Substitutions in a minibinder directed at the carrier domain of ATRR

The target is the carrier domain of glycine betaine reductase ATRR from Emericella nidulans. The site is a mostly helical surface where hydrophobic side chains lie among polar and charged ones, and the binder is an 86-residue minibinder. All structures and effects on binding are computed rather than measured.

Target sequence: KEDPIGIEDIAAIWAVALKVPKATLKPEDNFFDLGGHSLSIADLSSRLSRKFGFRIPIVRLAENSTLSGHLDTVRAIR

Starting binder sequence: SKENKPRRAKRFLKPFGKSLEKFEKQGSFEKFKVAIEVFLNLLIELFGDDPDGQEARRLLRETKRAKTIEELDELSRKVDELVMNA

Predicted complex (target, then binder):
């Protein structure tokens, strides 16, 4: 795909942070609805920041907490 | 704008308050401490240099020094007050 950052990149990290199979994740899923909490969203922020090489603040992930929303957030920050 | 910060904080901070309750009930000093620190860092990002942000920074320093669950309980109440009064 033309954009190097795709939803599958975000979903892979969600799967680790939430301890769920990546295949069960849908773009409209909400991180907190799937069992996310303050510690796991902090872990998510850290993992996303390391993967993409720039800081992804927790506040931005909390404000827009769907899988597709996190993709949009990461793309907007790069 | 200034008027949007309290509404914005309440709208998306609810899960973080729930996290404090969850980790308080689990009785883990380490997890409870981290949950308070995460919530305070988020408040610092939201409020910046205004008085609520300055208070959040002060509470974060106190949280980093806390040694007992009783101290964390008190800090958790102060965080709740900060959010409610913002």
């Amino acid at each position: 795909k033309e954009d190097p950052i795709g939803i599958e990149d975000i979903a892979a990290i969600w799967a680790v942070a939430l301890k769920v199979p990546k295949a069960t994740l849908k773009p409209e899923d909400n991180f907190f609805d799937l069992g996310g909490h303050s510690l796991s969203i902090a872990d998510l922020s850290s993992r996303l920041s390391r993967k993409f090489g720039f800081r992804i603040p927790i506040v931005r992930l909390a404000e827009n907490s769907t899988l597709s929303g996190h993709l949009d957030t990461v793309r907007a920050i790069r | 704008s200034k008027e949007n910060k309290p509404r914005r904080a309440k709208r998306f901070l609810k899960p973080f308050g729930k996290s404090l309750e969850k980790f308080e009930k689990q009785g883990s000093f380490e997890k409870f401490k981290v949950a308070i620190e995460v919530f305070l860092n988020l408040l610092i990002e939201l409020f910046g240099d205004d008085p609520d942000g300055q208070e959040a920074r002060r509470l974060l320093r106190e949280t980093k020094r806390a040694k007992t669950i009783e101290e964390l309980d008190e800090l958790s109440r102060k965080v709740d007050e900060l959010v409610m009064n913002a």

Two binder helices form the starting interface. On helix 1, R8 makes a salt bridge with target E63, while F12, P15, F16, S19 and F23 run along the site. On helix 2, K31 and V34 meet target L39, V38 meets target S38, and L42 and E45 meet target V59. Each variant carries one substitution in the incumbent, the best design so far, and is compared with it. A substitution is carried forward only when its variant becomes the incumbent.

1. F12S replaces a helix 1 phenylalanine that lies against target V59, A62 and E63. After this substitution, predicted affinity is far lower. The variant cannot be placed reliably on the target. Serine is small and polar, and probably leaves uncovered the nonpolar surface that the ring shields.

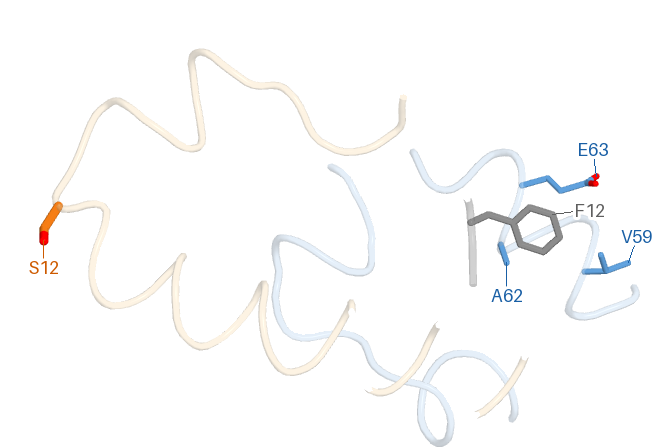
F12S laid onto the earlier design's pose, with the old side chain gray, the new one orange and target V59, A62 and E63 blue. Each close-up shows one of several predicted models, with close polar atoms joined by dashes; a bond that most other predictions lack is treated as absent in the text.

2. F12L exchanges the same ring, beside target V59, A62 and E63, for an aliphatic side chain. With leucine in place, modelled binding is stronger, and the variant becomes the incumbent. L12 keeps target A62 and E63 but gives up V59, while binder R11 gains a salt bridge with target E63 and binder K22 reaches target H37. Leucine may preserve the hydrophobic cover that serine lacks while letting the helix settle better than phenylalanine does.

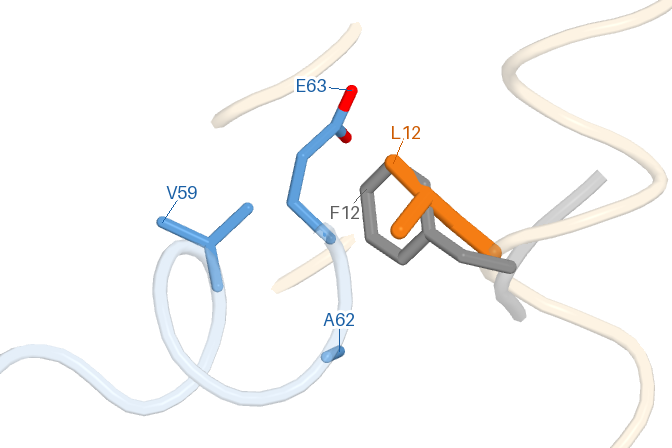
F12L with target V59, A62 and E63.

3. K22Y changes the helix 1 lysine that now rests on target H37. The substitution is expected to leave the binder holding the target far less tightly. Y22 finds no lasting partner, and the bridge from binder R11 to target E63 disappears. A flexible lysine can plausibly lie along the histidine in a way that a rigid ring cannot.

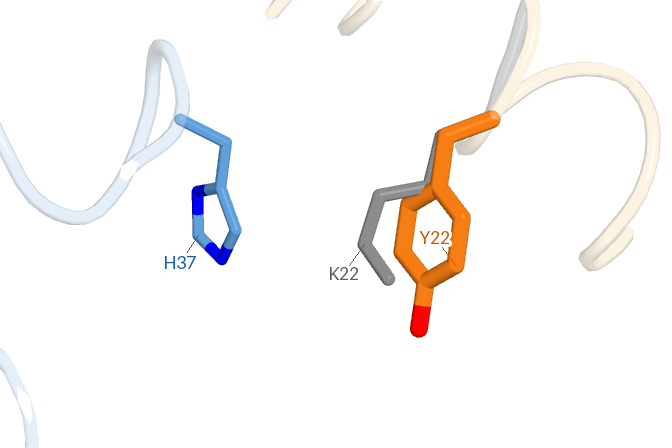
K22Y beside target H37.

4. F16W enlarges a helix 1 ring surrounded by target F32, S38, I41, I58 and A62. In predicted standing, it underperforms the incumbent by a wide margin. No dependable arrangement of the complex emerges. The likely cause is steric, since a largely hydrophobic hollow that accommodates a phenyl ring may have no room for an indole.

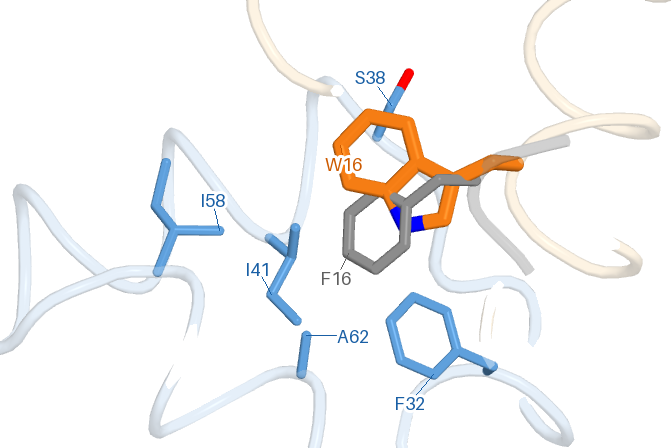
F16W with target F32, S38, I41, I58 and A62.

5. L42W puts tryptophan in place of a helix 2 leucine that touches target V59. After the change, computed affinity is much lower. W42 reaches target I41, I58, V59 and A62, and the binder shifts. Its K14 pairs with target D33, its P15 meets target A62 and its K18 meets target F32, but its F16 loses target F32, S38 and I41. The indole appears to displace F16 from its hollow, at a cost that the added contacts do not repay.

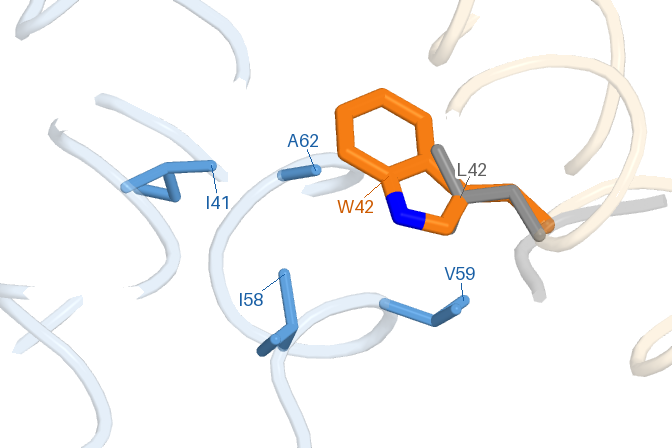
L42W with target I41, I58, V59 and A62.

6. L42F replaces the same leucine, next to target V59, with a smaller ring than tryptophan's. With phenylalanine there, binding is predicted to be much weaker than for the incumbent. The binder's placement is uncertain, so no new contacts can be assigned. Together with L42W, the result suggests that this position has too little space for an aromatic side chain.

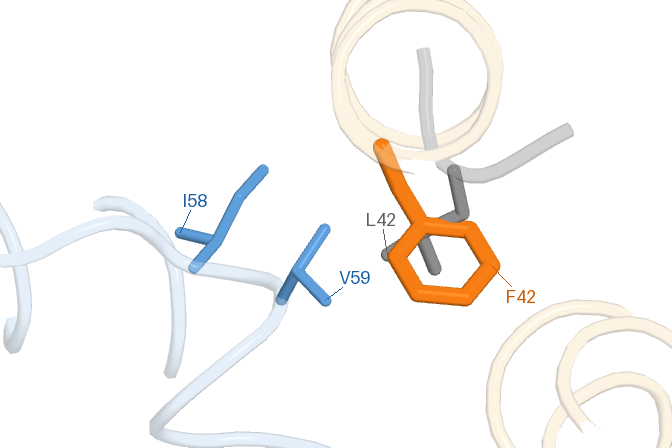
L42F beside target I58 and V59.

7. A35D introduces a carboxylate at a helix 2 alanine that only grazes target S38 and L39. The variant is expected to bind far less tightly. It has no well-defined position on the target. Aspartate would probably crowd this spot and lose hydration beside the leucine, with no opposite charge on either target residue to compensate.

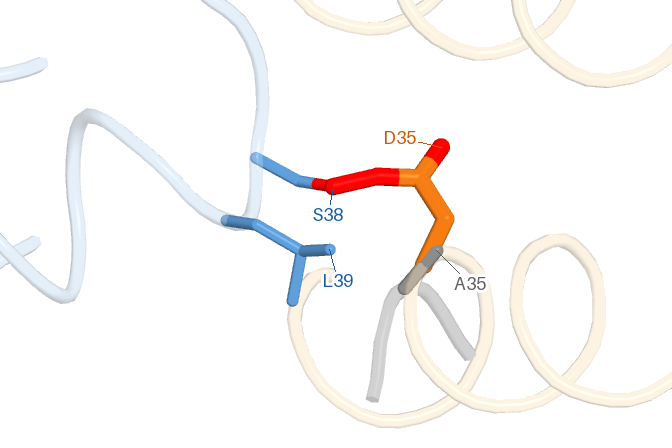
A35D with target S38 and L39.

8. P15K replaces the helix 1 proline that sits against target F32. In the predictions, this variant falls far short of the incumbent. K15 leaves the ring and hydrogen bonds to the backbone of target A62. Binder V38 gains target A42, and binder E45 gains target P57 and a salt bridge with target R55. However, binder F16 loses target I58, and binder K22 loses target H37. Although proline usually disfavors a helix, its compact ring may suit the aromatic surface here and help position its neighbors.

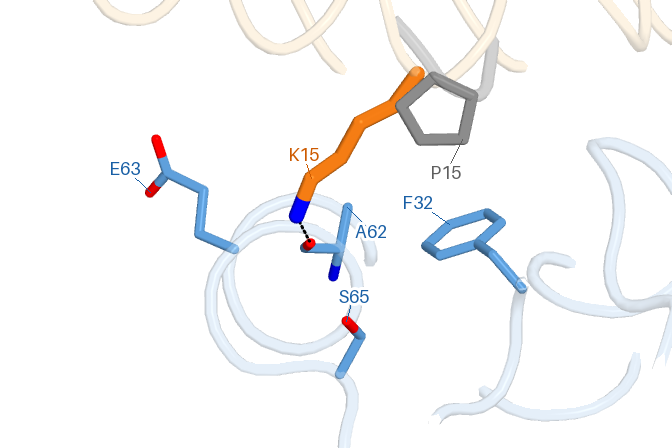
P15K with target F32, A62, E63 and S65.

9. S19T adds a methyl group to a helix 1 serine that lies against target S38 and hydrogen bonds to its backbone. After this addition, modelled affinity drops sharply. The complex has no trustworthy geometry. Threonine keeps the hydroxyl, but its branch may clash at such close range or turn that hydroxyl away from the backbone.

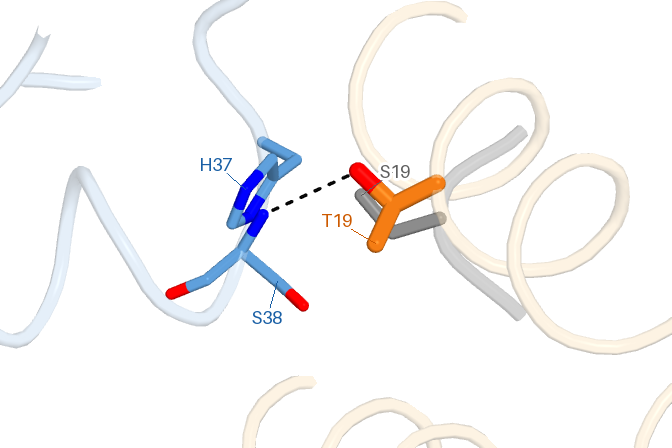
S19T beside target H37 and S38.

10. L46I changes the branching of a helix 2 leucine that has no persistent contact with the target. With isoleucine in place, predicted binding is stronger, and F12L/L46I becomes the incumbent. I46 now touches target V59, although binder R11 and L12 lose target E63 and binder F16 loses target I58. Branching nearer the backbone seems to present nonpolar surface to the valine, which may outweigh those losses.

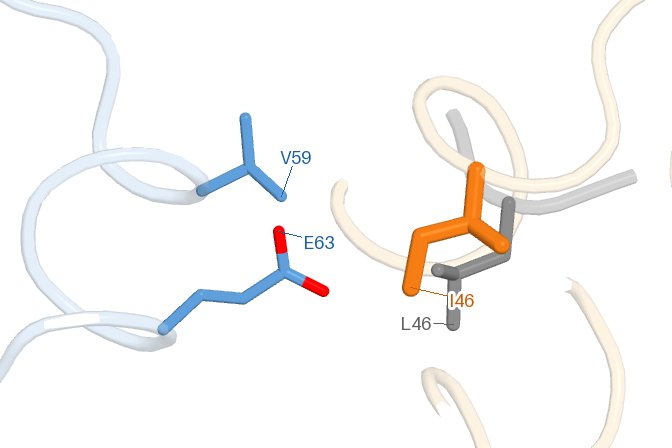
L46I with target V59 and E63.

11. A35Y places a large ring at the helix 2 alanine that skims target S38 and L39. This is expected to loosen binding greatly. No reliable bound arrangement is found. Because aspartate and tyrosine differ in chemistry but are both larger than alanine, lack of room is the simplest shared explanation.

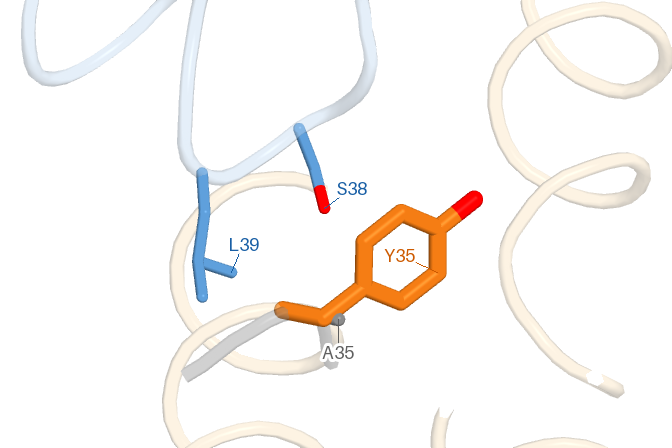
A35Y laid onto the earlier design's pose, with target S38 and L39.

12. V38I lengthens the helix 2 valine that contacts target S38. In computed standing, it roughly matches the incumbent, which is retained. I38 keeps target S38 and also reaches target L39. The position apparently has room for another carbon but draws little benefit from it.

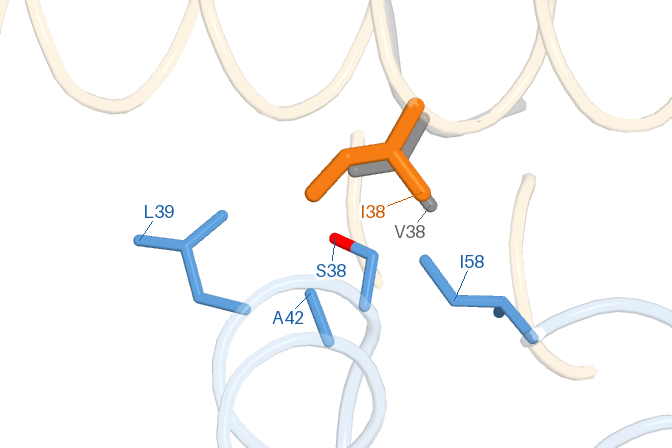
V38I with target S38, L39, A42 and I58.

13. I46D puts a charge in place of the helix 2 isoleucine that covers target V59. After the substitution, predicted affinity is far lower. D46 makes no sustained contact with the target, though binder R8 gains packing against target E63. Aspartate is a poor partner for valine, and the loss of hydrophobic cover is the likely cause.

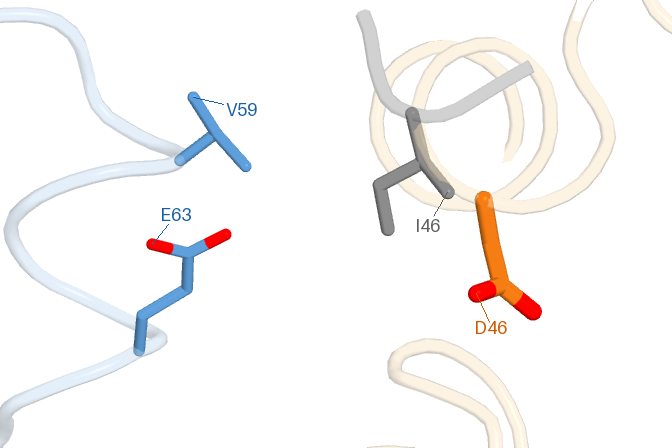
I46D beside target V59 and E63.

14. L42V shortens the helix 2 leucine, which in the incumbent touches both target I58 and V59. With valine in place, modelled binding is stronger, making F12L/L42V/L46I the incumbent. V42 keeps both partners, binder V38 gains target I58 and binder L12 regains target E63, while binder F16 loses target F32. A smaller side chain may let helix 2 sit closer, consistent with the results for both aromatic residues here.

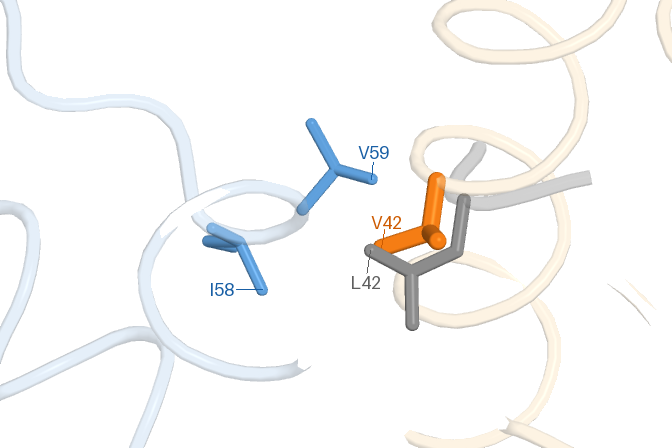
L42V with target I58 and V59.

15. V38I is now made in the V42 background, where binder V38 touches target S38 and I58. The variant is expected to bind about as tightly as the incumbent, and valine stays. I38 keeps target S38 and trades target I58 for target L39 and A42. The exchange of nonpolar contacts appears to be roughly even.

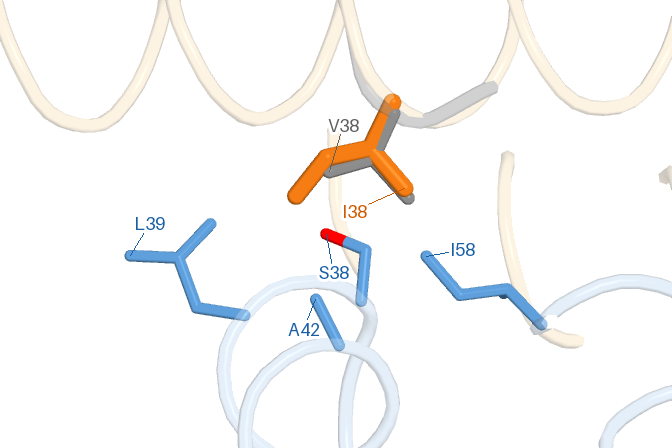
V38I shown with target S38, L39, A42 and I58.

16. V34M gives a longer, flexible side chain to the helix 2 position resting on target L39. Its predicted standing is about level with the incumbent, and it is not carried forward. M34 touches the same leucine and nothing new, suggesting that either hydrophobic residue covers it adequately.

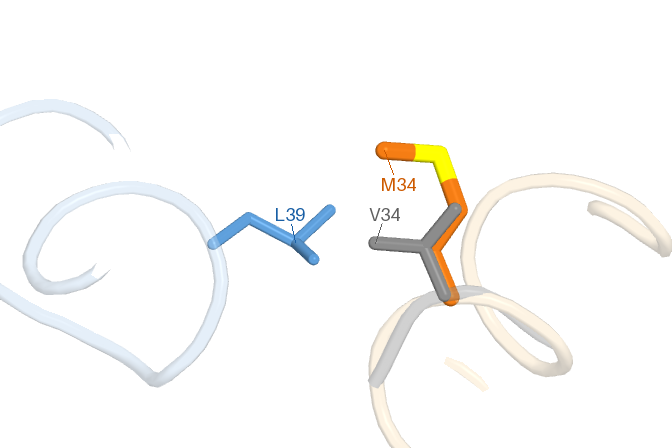
V34M beside target L39.

The best design overall is F12L/L42V/L46I. It is predicted to bind far better than the starting design, and its interface is modelled with confidence.

Final binder sequence: SKENKPRRAKRLLKPFGKSLEKFEKQGSFEKFKVAIEVFLNVLIEIFGDDPDGQEARRLLRETKRAKTIEELDELSRKVDELVMNA

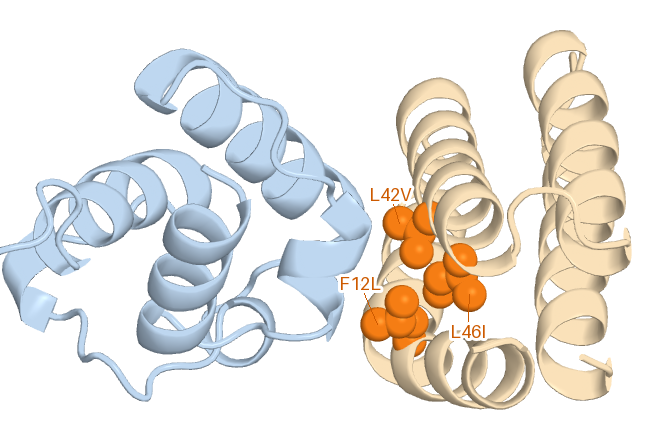
The whole final complex, with the target pale blue, the binder pale orange and the side chains of F12L/L42V/L46I as orange spheres.

On helix 1, the predictions favor phenylalanine at 16, against target S38, I41 and A62, and serine at 19, hydrogen bonded to the backbone of target S38. They also favor leucine at 12 over target A62 and E63, proline at 15 on target F32, and lysine at 22 along target H37. On helix 2, they favor branched aliphatic residues around target I58 and V59, with valine at 42 and isoleucine at 46, and a small alanine at 35. Position 38 accepts valine or isoleucine, and position 34 valine or methionine.

Binder F23 and K31 cover target L39, and salt bridges join binder R8 to target E63 and binder E45 to target R55, but no variant tests these positions. The predictions disfavor added bulk at binder positions 16, 19, 35 and 42, short polar residues at 12 and 46, lysine at 15 and tyrosine at 22. Overall, they favor a close, mostly hydrophobic fit of modestly sized side chains over extra contacts that disturb the existing interface.